Scientist: The target is the sulfur carrier protein ThiS from Enterobacterales: MKITVNGDEITQAEATTVLRLLEKLALNAPGTALALNASILPRTQWEHHALRDGDELVIFQAIAGG

The starting antibody Fv, numbered sequentially along each chain, is: VH: QVQLQQSGTELKKPGASVKISCKATGYTVTSKYIEWIKQRPGHGLEWIGEIYAGSGITNYNENFKGKATFTANTSSNTVYMQLSSLTSEDSAVYYCAREGKSNYLDYWGQGTLVTVSA VL: DIVMTQSQKFMSTSVGDRVSVTCKASQNIGRALAWYQEKPGQSPKTLIYSITTRHSGVPDRFTGSASGTDFTLTITNVQSEDLAEYFCQQIYMTPETFGGGTKLEIK

Backbone model:
Amino acid sequence: MKITVNGDEITQAEATTVLRLLEKLALNAPGTALALNASILPRTQWEHHALRDGDELVIFQAIAGG
Amino acid sequence: QVQLQQSGTELKKPGASVKISCKATGYTVTSKYIEWIKQRPGHGLEWIGEIYAGSGITNYNENFKGKATFTANTSSNTVYMQLSSLTSEDSAVYYCAREGKSNYLDYWGQGTLVTVSA
Amino acid sequence: DIVMTQSQKFMSTSVGDRVSVTCKASQNIGRALAWYQEKPGQSPKTLIYSITTRHSGVPDRFTGSASGTDFTLTITNVQSEDLAEYFCQQIYMTPETFGGGTKLEIK
């Protein structure tokens, strides 16, 4: 399965969930937001949302106090 | 306390198959991925693939597709790897290891030595 | 596939010294790097994940760092029990891949 994360194409195992991916990348800290295919994916859906070939993820981190 | 107990040493002839067990204690095997790792002397570690017994998901390194097959028996809290059509290149120590936080491997089995000789 | 290169296969040091084990990724892997320790006659144990985070029970004399795609495991105040082979691993892309290992000898 090939997906795009912040413009970078990466190969991931089939049926990988959004949460598992973010944990692997260490991008699951509080304040992290995610757009999946240009739509915000709420944090409550990350655990059960399986990624599909061609999915495009944009991951941003908010800096508190900034 | 989490432990992964693997089956014992196997001596096999070329062309045979072998099935290695990995029994989990201290947690429910359906809750975490188990990864399988091959280690040959002088060749380092090679990722074979993974199984999530909770849903039956399996993923294989392309180099091991057709060679390795993962299964699970959730009632015995055990996962298995079968290696088919054994050759001398399959002689190695095989580890099962559990994914922990951030999907790093947090507990490793003790290893299973497989020796393939004519 | 992402190649993880540990250019030194053997390193020799003495108790009390500081030693650095290096690992280079063939491309960007973000923070998806772990270090493992394999002592003679034992299975591997996890030392560090996400570049810098020590696994539970790992002494603070083990630290991880990175510069771009160059990753370093540093051991300060080396102890005799640190005699082991050390491996890096990337989990950024499948197949997950390991470095070739570095055997640390203690004089």
């Amino acid at each position: 399965m090939k997906i795009t994360v912040n413009g970078d194409e990466i190969t991931q195992a089939e049926a990988t969930t959004v949460l598992r991916l973010l944990e692997k990348l260490a991008l699951n800290a509080p304040g992290t937001a995610l757009a999946l295919n240009a739509s915000i994916l709420p944090r409550t859906q990350w655990e059960h949302h399986a990624l599909r070939d061609g999915d495009e993820l944009v991951i941003f981190q908010a800096i508190a106090g900034g | 306390q989490v432990q992964l107990q693997q089956s014992g040493t196997e001596l096999k002839k070329p062309g045979a198959s072998v099935k290695i067990s990995c029994k989990a204690t201290g947690y429910t095997v359906t809750s975490k991925y188990i990864e399988w790792i091959k280690q040959r002397p002088g060749h380092g570690l090679e990722w074979i693939g993974e199984i999530y017994a909770g849903s039956g998901i399996t993923n294989y390194n392309e180099n091991f597709k057709g060679k390795a097959t993962f299964t699970a028996n959730t009632s015995s809290n055990t996962v298995y790897m079968q290696l088919s059509s054994l050759t001398s290149e399959d002689s190695a120590v095989y580890y099962c290891a559990r994914e922990g936080k951030s999907n790093y491997l947090d507990y490793w089995g003790q290893g299973t030595l497989v020796t393939v000789s004519a | 596939d992402i190649v993880m290169t540990q250019s030194q296969k053997f390193m020799s040091t003495s108790v009390g010294d500081r030693v650095s084990v290096t690992c280079k990724a063939s491309q960007n892997i973000g923070r998806a790097l772990a270090w493992y320790q394999e002592k003679p006659g034992q299975s591997p144990k996890t030392l560090i994940y996400s570049i810098t985070t020590r696994h539970s029970g790992v002494p603070d004399r083990f630290t991880g760092s990175a510069s771009g795609t160059d990753f370093t495991l540093t051991i300060t105040n080396v102890q005799s029990e640190d005699l082991a082979e050390y491996f890096c691993q990337q989990i950024y892309m499948t197949p997950e891949t390991f470095g070739g290992g570095t055997k640390l000898e203690i004089k």

Colleague: All structures and binding effects here are model predictions, so experiments might show something different.

Scientist: Does the antibody bind better with heavy tyrosine 104 to arginine and light threonine 94 to valine?

Colleague: Yes, it is predicted to bind better, and becomes the parent for further mutations. Light Val94 keeps the backbone hydrogen bond with target Thr11 and adds packing there. Heavy position 104 has no steady contact either way, but heavy Glu35 gains a salt bridge to target Arg20. Either mutation could be responsible.

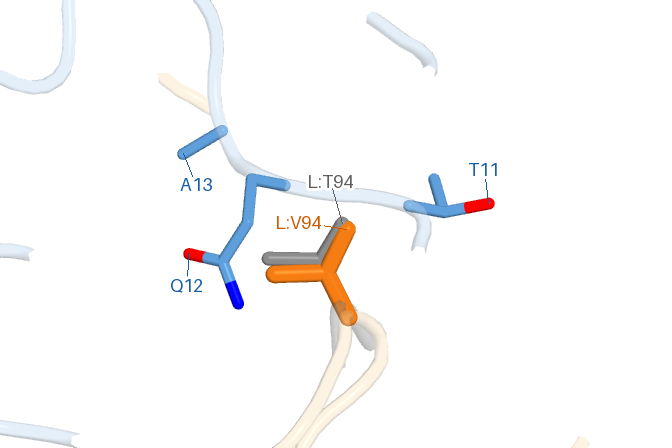
Light threonine 94 to valine, old side chain gray and new orange, with target Thr11, Gln12 and Ala13 in blue. Only one of the repeated predictions is pictured each time, with dashes for its possible hydrogen bonds; some don't hold up in repeat predictions, and the text doesn't count them.

Scientist: With heavy lysine 101 to tyrosine, light arginine 31 to isoleucine and light tyrosine 92 to tryptophan, does the mutant hold on as well?

Colleague: No, its predicted hold is far weaker. Light Trp92 still lies against target Ile10 and Leu25 but loses tyrosine's hydrogen bond to target Asp8, a possible cause. Light Ile31 preserves contact with target Ala26, and heavy position 101 remains unengaged.

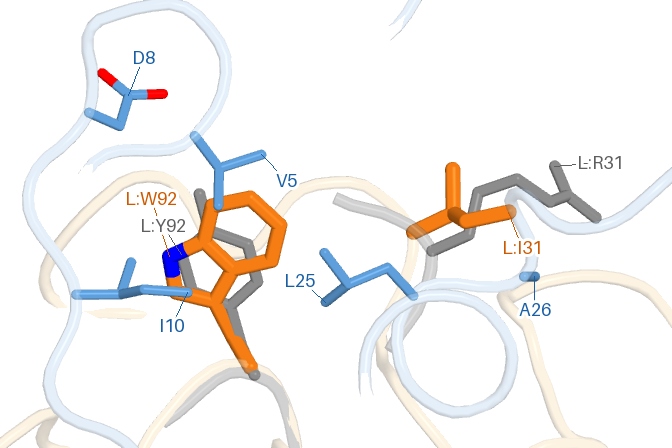
Light tyrosine 92 to tryptophan and arginine 31 to isoleucine, with target Asp8, Ile10, Leu25 and Ala26.

Scientist: Is light isoleucine 91 to valine with light valine 94 to aspartate a neutral change?

Colleague: No, it is predicted to be very detrimental. The shorter light Val91 only grazes target Lys24, while light Asp94 trades packing on target Ala13 for a hydrogen bond to its backbone. Heavy Glu35 loses its salt bridge, and light Met93 leaves target Thr11.

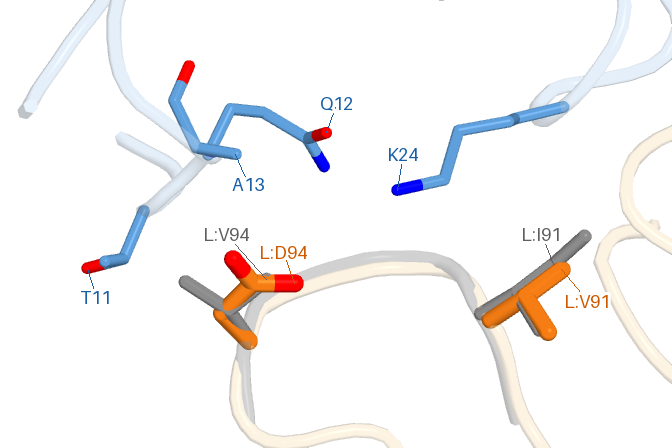
Light valine 94 to aspartate and isoleucine 91 to valine, with target Thr11, Ala13 and Lys24.

Scientist: Do heavy tyrosine 33 to histidine, heavy isoleucine 57 to leucine, light alanine 32 to leucine and light valine 94 to alanine strengthen binding?

Colleague: No, computed binding gets much weaker. In the parent, heavy Tyr33, heavy Ile57 and light Val94 rest on target Arg20, Ala15 and Thr11 through Ala13, respectively. The mutant cannot be placed reliably, so contacts cannot explain the drop.

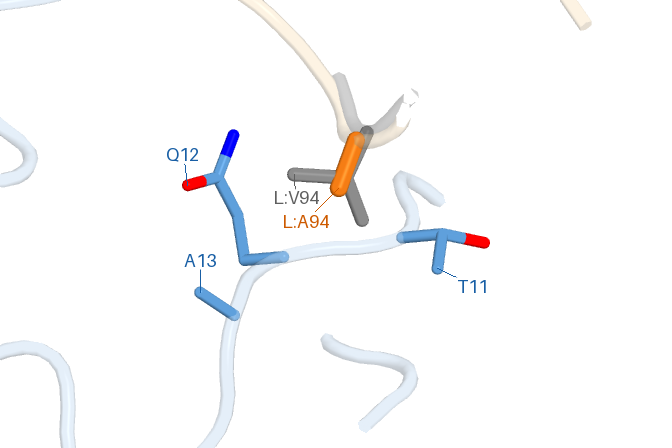
Light valine 94 to alanine, overlaid on the parent's pose, with target Thr11, Gln12 and Ala13.

Scientist: Take heavy glutamate 50 to glutamine, heavy lysine 101 to glutamate, light arginine 31 to tyrosine and light tyrosine 92 to arginine. Is binding tighter than the parent's?

Colleague: No, it is modelled as far looser. Heavy Gln50 reduces a salt bridge with target Arg20 to a hydrogen bond. Light Arg92 pairs with target Asp8 but abandons Ile10 and Leu25, light Tyr31 only brushes target Ala26, and heavy Glu101 makes no steady contact. The new charge pair may not repay those losses.

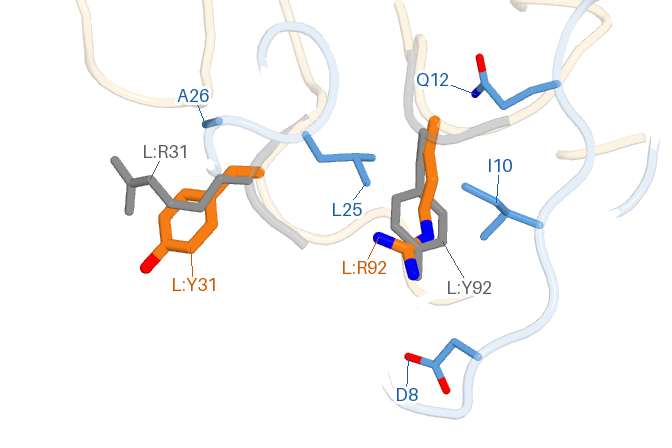
Light tyrosine 92 to arginine and arginine 31 to tyrosine, with target Asp8, Ile10, Leu25 and Ala26.

Scientist: Is binding better with serine 50 to glycine, isoleucine 91 to valine, methionine 93 to serine and valine 94 to aspartate, all in the light chain?

Colleague: Yes, predicted binding improves, making this the parent. Light Ser93 keeps contact with target Ile10 and hydrogen bonds to the Thr11 backbone, while light Val91 packs against target Lys24. Light Gly50, like serine, hardly reaches the target, and heavy Glu35, Ile57 and Asn59 lose contacts. Light Val91 and Asp94 fare badly as a pair, so light Ser93, Gly50 or both apparently compensate.

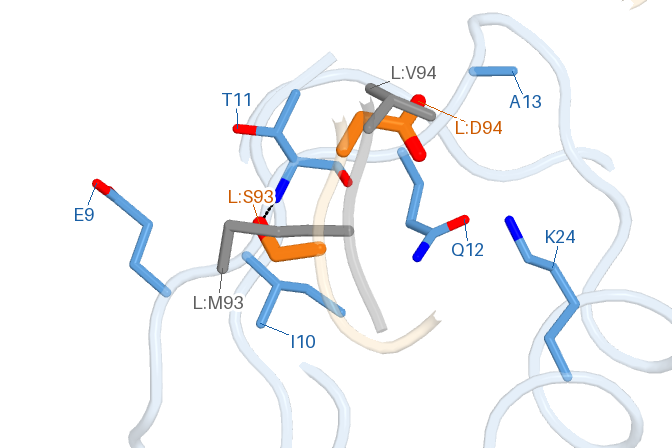
Light valine 94 to aspartate and methionine 93 to serine, with target Ile10, Thr11 and Lys24.

Scientist: Does it hold on as well with heavy tyrosine 33 to tryptophan and light serine 93 to lysine?

Colleague: No, it is expected to hold far less well. Heavy Trp33 keeps target Arg20 and adds Ala13, while light Lys93 hydrogen bonds to the target backbone at Glu9 instead of Thr11. Either larger side chain might fit poorly, but the contacts give no clear cause.

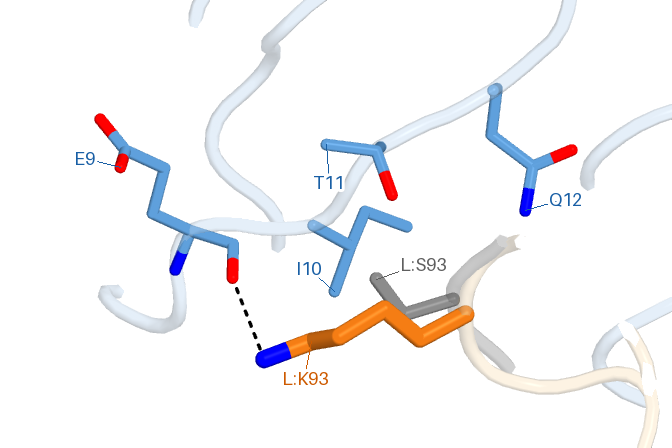
Light serine 93 to lysine, with target Glu9, Ile10 and Thr11.

Scientist: Are heavy tyrosine 33 to serine, light tyrosine 92 to phenylalanine and light glutamate 96 to aspartate neutral together?

Colleague: No, they are computed to be very harmful. Chemically, they remove the ring against target Arg20, delete a hydroxyl near target Asp8 and shorten the acid paired with target Lys24. Without a dependable pose, the new contacts are unknown.

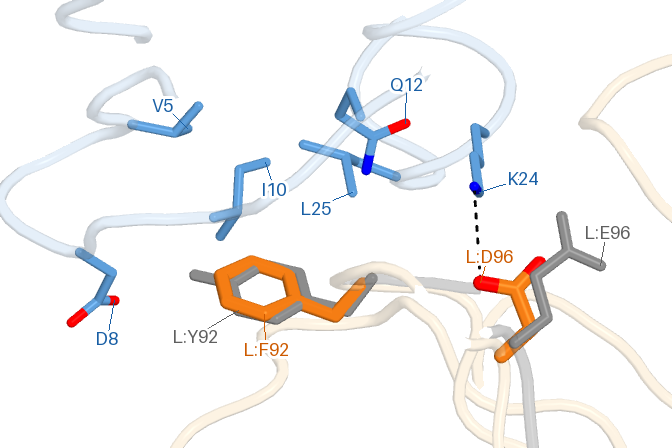
Light tyrosine 92 to phenylalanine and glutamate 96 to aspartate, overlaid on the parent's pose, with target Asp8, Ile10 and Lys24.

Scientist: Do heavy lysine 32 to arginine, light glycine 30 to arginine and light arginine 31 to methionine strengthen binding?

Colleague: Yes, modelled binding strengthens, and this becomes the parent. Light Arg30 forms a salt bridge with target Asp8, where glycine has no steady contact. Light Met31 settles against target Ala26 and Leu27, a nonpolar patch that plausibly suits it better than the loosely touching arginine. Light Val91 gains a backbone hydrogen bond to target Gln12, while heavy position 32 stays unengaged.

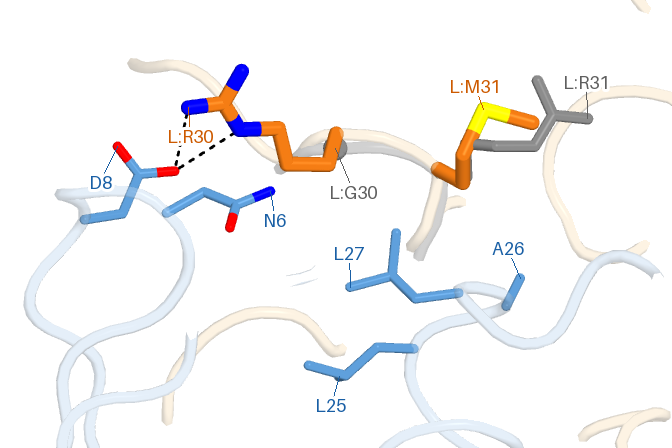
Light arginine 31 to methionine and glycine 30 to arginine, with target Asp8, Ala26 and Leu27.

Scientist: With heavy glutamate 50 to glutamine, heavy asparagine 59 to phenylalanine and light methionine 31 to glutamate, does the mutant bind more tightly?

Colleague: No, less tightly in the prediction. Heavy Gln50 again swaps the salt bridge to target Arg20 for a hydrogen bond, and heavy Phe59 loses target Ala13. Light Glu31 retains the packing but puts a charge against nonpolar residues. Any of these could contribute.

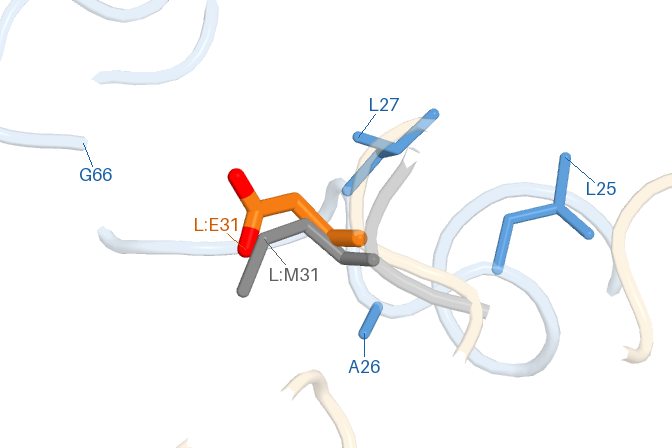
Light methionine 31 to glutamate, with target Leu25, Ala26 and Leu27.

Scientist: Is the hold as good after heavy glutamate 99 to glutamine, light arginine 30 to asparagine and light tyrosine 92 to asparagine?

Colleague: No, the computed hold is much weaker. Two salt bridges go: heavy Gln99 only hydrogen bonds to target Arg20, and light Asn30 scarcely reaches target Asp8. Lacking the ring, light Asn92 also loses target Asp8 and Ile10.

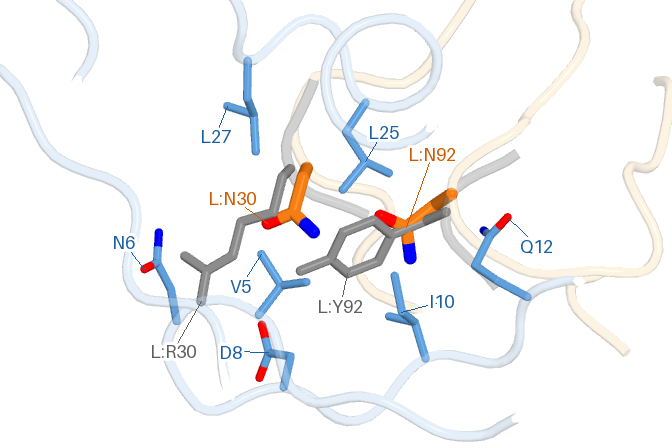
Light tyrosine 92 and arginine 30, each to asparagine, with target Asp8, Ile10 and Leu25.

Scientist: Is it neutral to combine heavy tyrosine 33 to methionine, heavy serine 102 to arginine, light arginine 30 to glutamine and light aspartate 94 to serine?

Colleague: No, predicted binding suffers greatly. Uncharged light Gln30 and Ser94 give up salt bridges to target Asp8 and Lys24, respectively, and heavy Arg102 loses serine's hydrogen bond to target Asn28. Heavy Met33 still covers target Arg20, so the lost polar contacts are plausible causes.

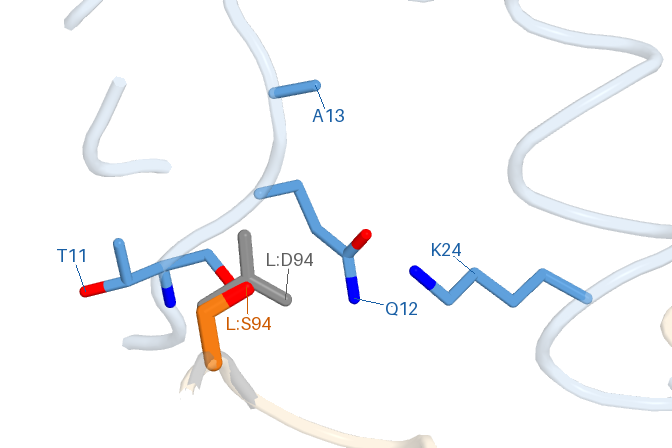
Light aspartate 94 to serine, with target Thr11 and Lys24.

Scientist: Do light arginine 30 to glutamine, methionine 31 to arginine and serine 93 to glycine give tighter binding than the parent's?

Colleague: No, it is expected to be far looser. Light Gln30 offers target Asp8 a hydrogen bond in place of a salt bridge, and light Tyr92 loses that residue entirely. Light Arg31 forfeits methionine's packing, while light Gly93 loses target Ile10 and the hydrogen bond to Thr11.

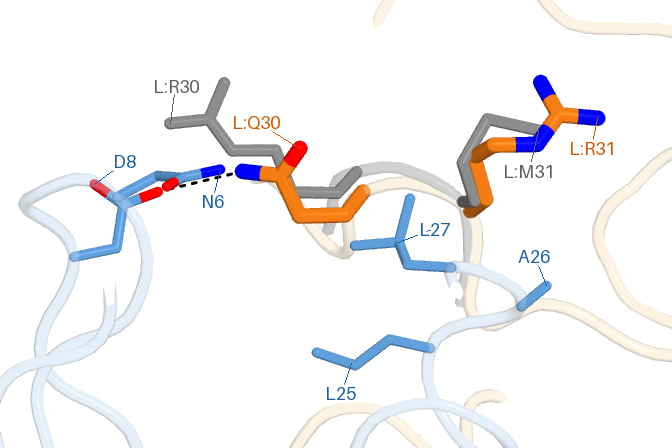
Light methionine 31 to arginine and arginine 30 to glutamine, with target Asp8, Ala26 and Leu27.

Scientist: Does it bind better with heavy asparagine 59 to proline, light serine 93 to phenylalanine and light glutamate 96 to phenylalanine?

Colleague: No, predicted binding is far worse. Phenylalanine can supply neither serine's hydroxyl near target Thr11 nor glutamate's charge for target Lys24, and proline might distort the backbone facing target Ala13. That remains inference, since no trustworthy pose emerges.

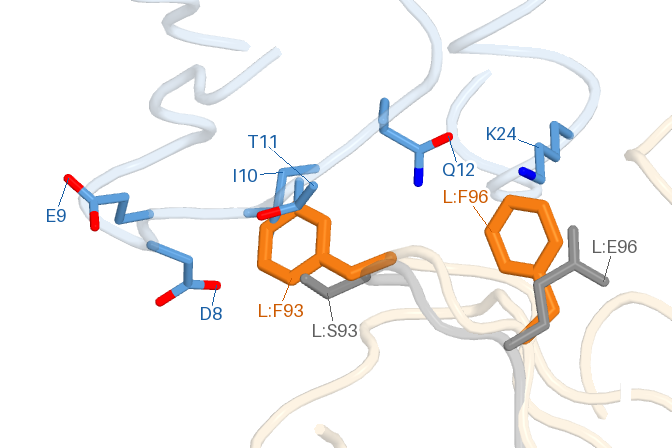
Light serine 93 and glutamate 96, each to phenylalanine, overlaid on the parent's pose, with target Ile10, Thr11 and Lys24.

Scientist: With light valine 91 to glutamine and light serine 93 to asparagine, does the mutant hold on as well?

Colleague: No, its modelled grip is much poorer. Polar light Gln91 merely skims target Lys24 and Gln12, where valine packs and hydrogen bonds. Light Asn93 keeps the bond to target Thr11 but leaves Ile10, and light Met31 loses its packing, suggesting a wider disturbance.

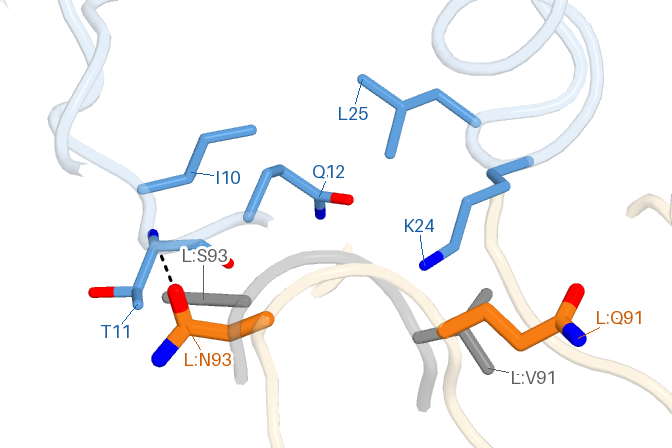
Light serine 93 to asparagine and valine 91 to glutamine, with target Ile10, Thr11, Gln12 and Lys24.

Scientist: Are heavy serine 102 to lysine, light tyrosine 92 to valine and light glutamate 96 to tyrosine neutral?

Colleague: No, they are predicted to be strongly detrimental. Heavy Lys102 loses target Asn28, and light Val92 loses target Asp8 and Ile10. Light Tyr96 hydrogen bonds to target Gln12 and lies against Lys24, but cannot pair with its charge. Gains elsewhere, including heavy Glu35 bridging to target Arg20, apparently fall short.

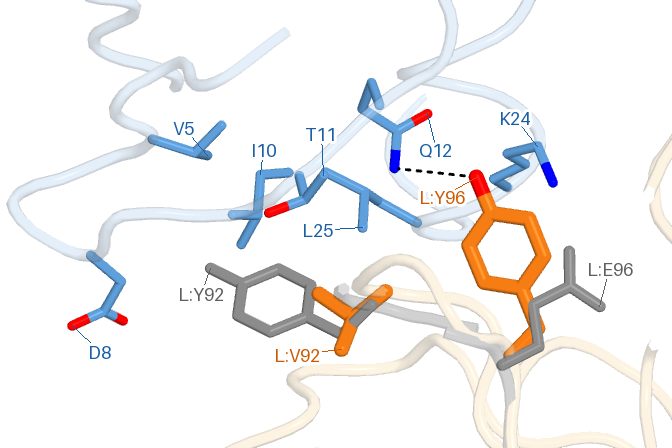
Light tyrosine 92 to valine and glutamate 96 to tyrosine, with target Asp8, Ile10, Gln12 and Lys24.

Scientist: Which design is best overall?

Colleague: The current parent, predicted to bind far better than the start. It carries heavy Arg32 and Arg104 with light Arg30, Met31, Gly50, Val91, Ser93 and Asp94: VH: QVQLQQSGTELKKPGASVKISCKATGYTVTSRYIEWIKQRPGHGLEWIGEIYAGSGITNYNENFKGKATFTANTSSNTVYMQLSSLTSEDSAVYYCAREGKSNRLDYWGQGTLVTVSA VL: DIVMTQSQKFMSTSVGDRVSVTCKASQNIRMALAWYQEKPGQSPKTLIYGITTRHSGVPDRFTGSASGTDFTLTITNVQSEDLAEYFCQQVYSDPETFGGGTKLEIK

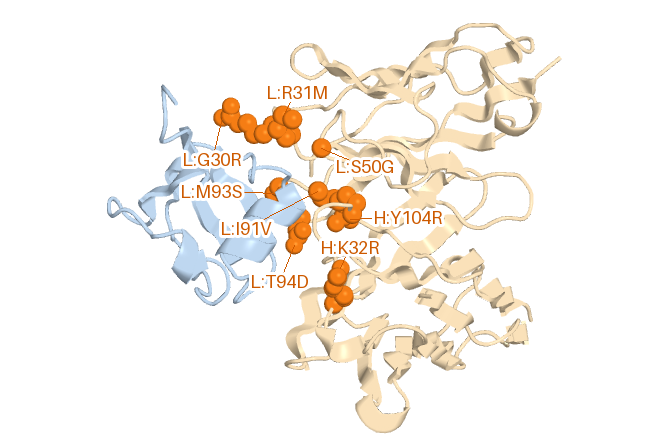
The final complex, target pale blue and antibody pale orange, with side chains that differ from the start as orange spheres.

Scientist: What does this target want from a binder?

Colleague: The predictions favor complementary charges at three sites: heavy Glu50 and Glu99 for target Arg20, light Asp94 and Glu96 for target Lys24, and light Arg30 for target Asp8. Around these, they favor packing from heavy Tyr33 on target Arg20, light Val91 on target Lys24, and light Met31 on target Ala26 and Leu27.

Light Tyr92 offers both a ring for target Ile10 and Leu25 and a hydroxyl for target Asp8. Beside it, small, polar light Ser93 and the backbone of light position 94 hydrogen bond to the target strand at Thr11.

The predictions argue against neutralizing those salt bridges, replacing either tyrosine, or swapping light Ser93 for glycine or something bulkier. Because every mutant combines mutations, each preference is an inference, and light Val91 with Asp94 shows how much an outcome can depend on the accompanying changes.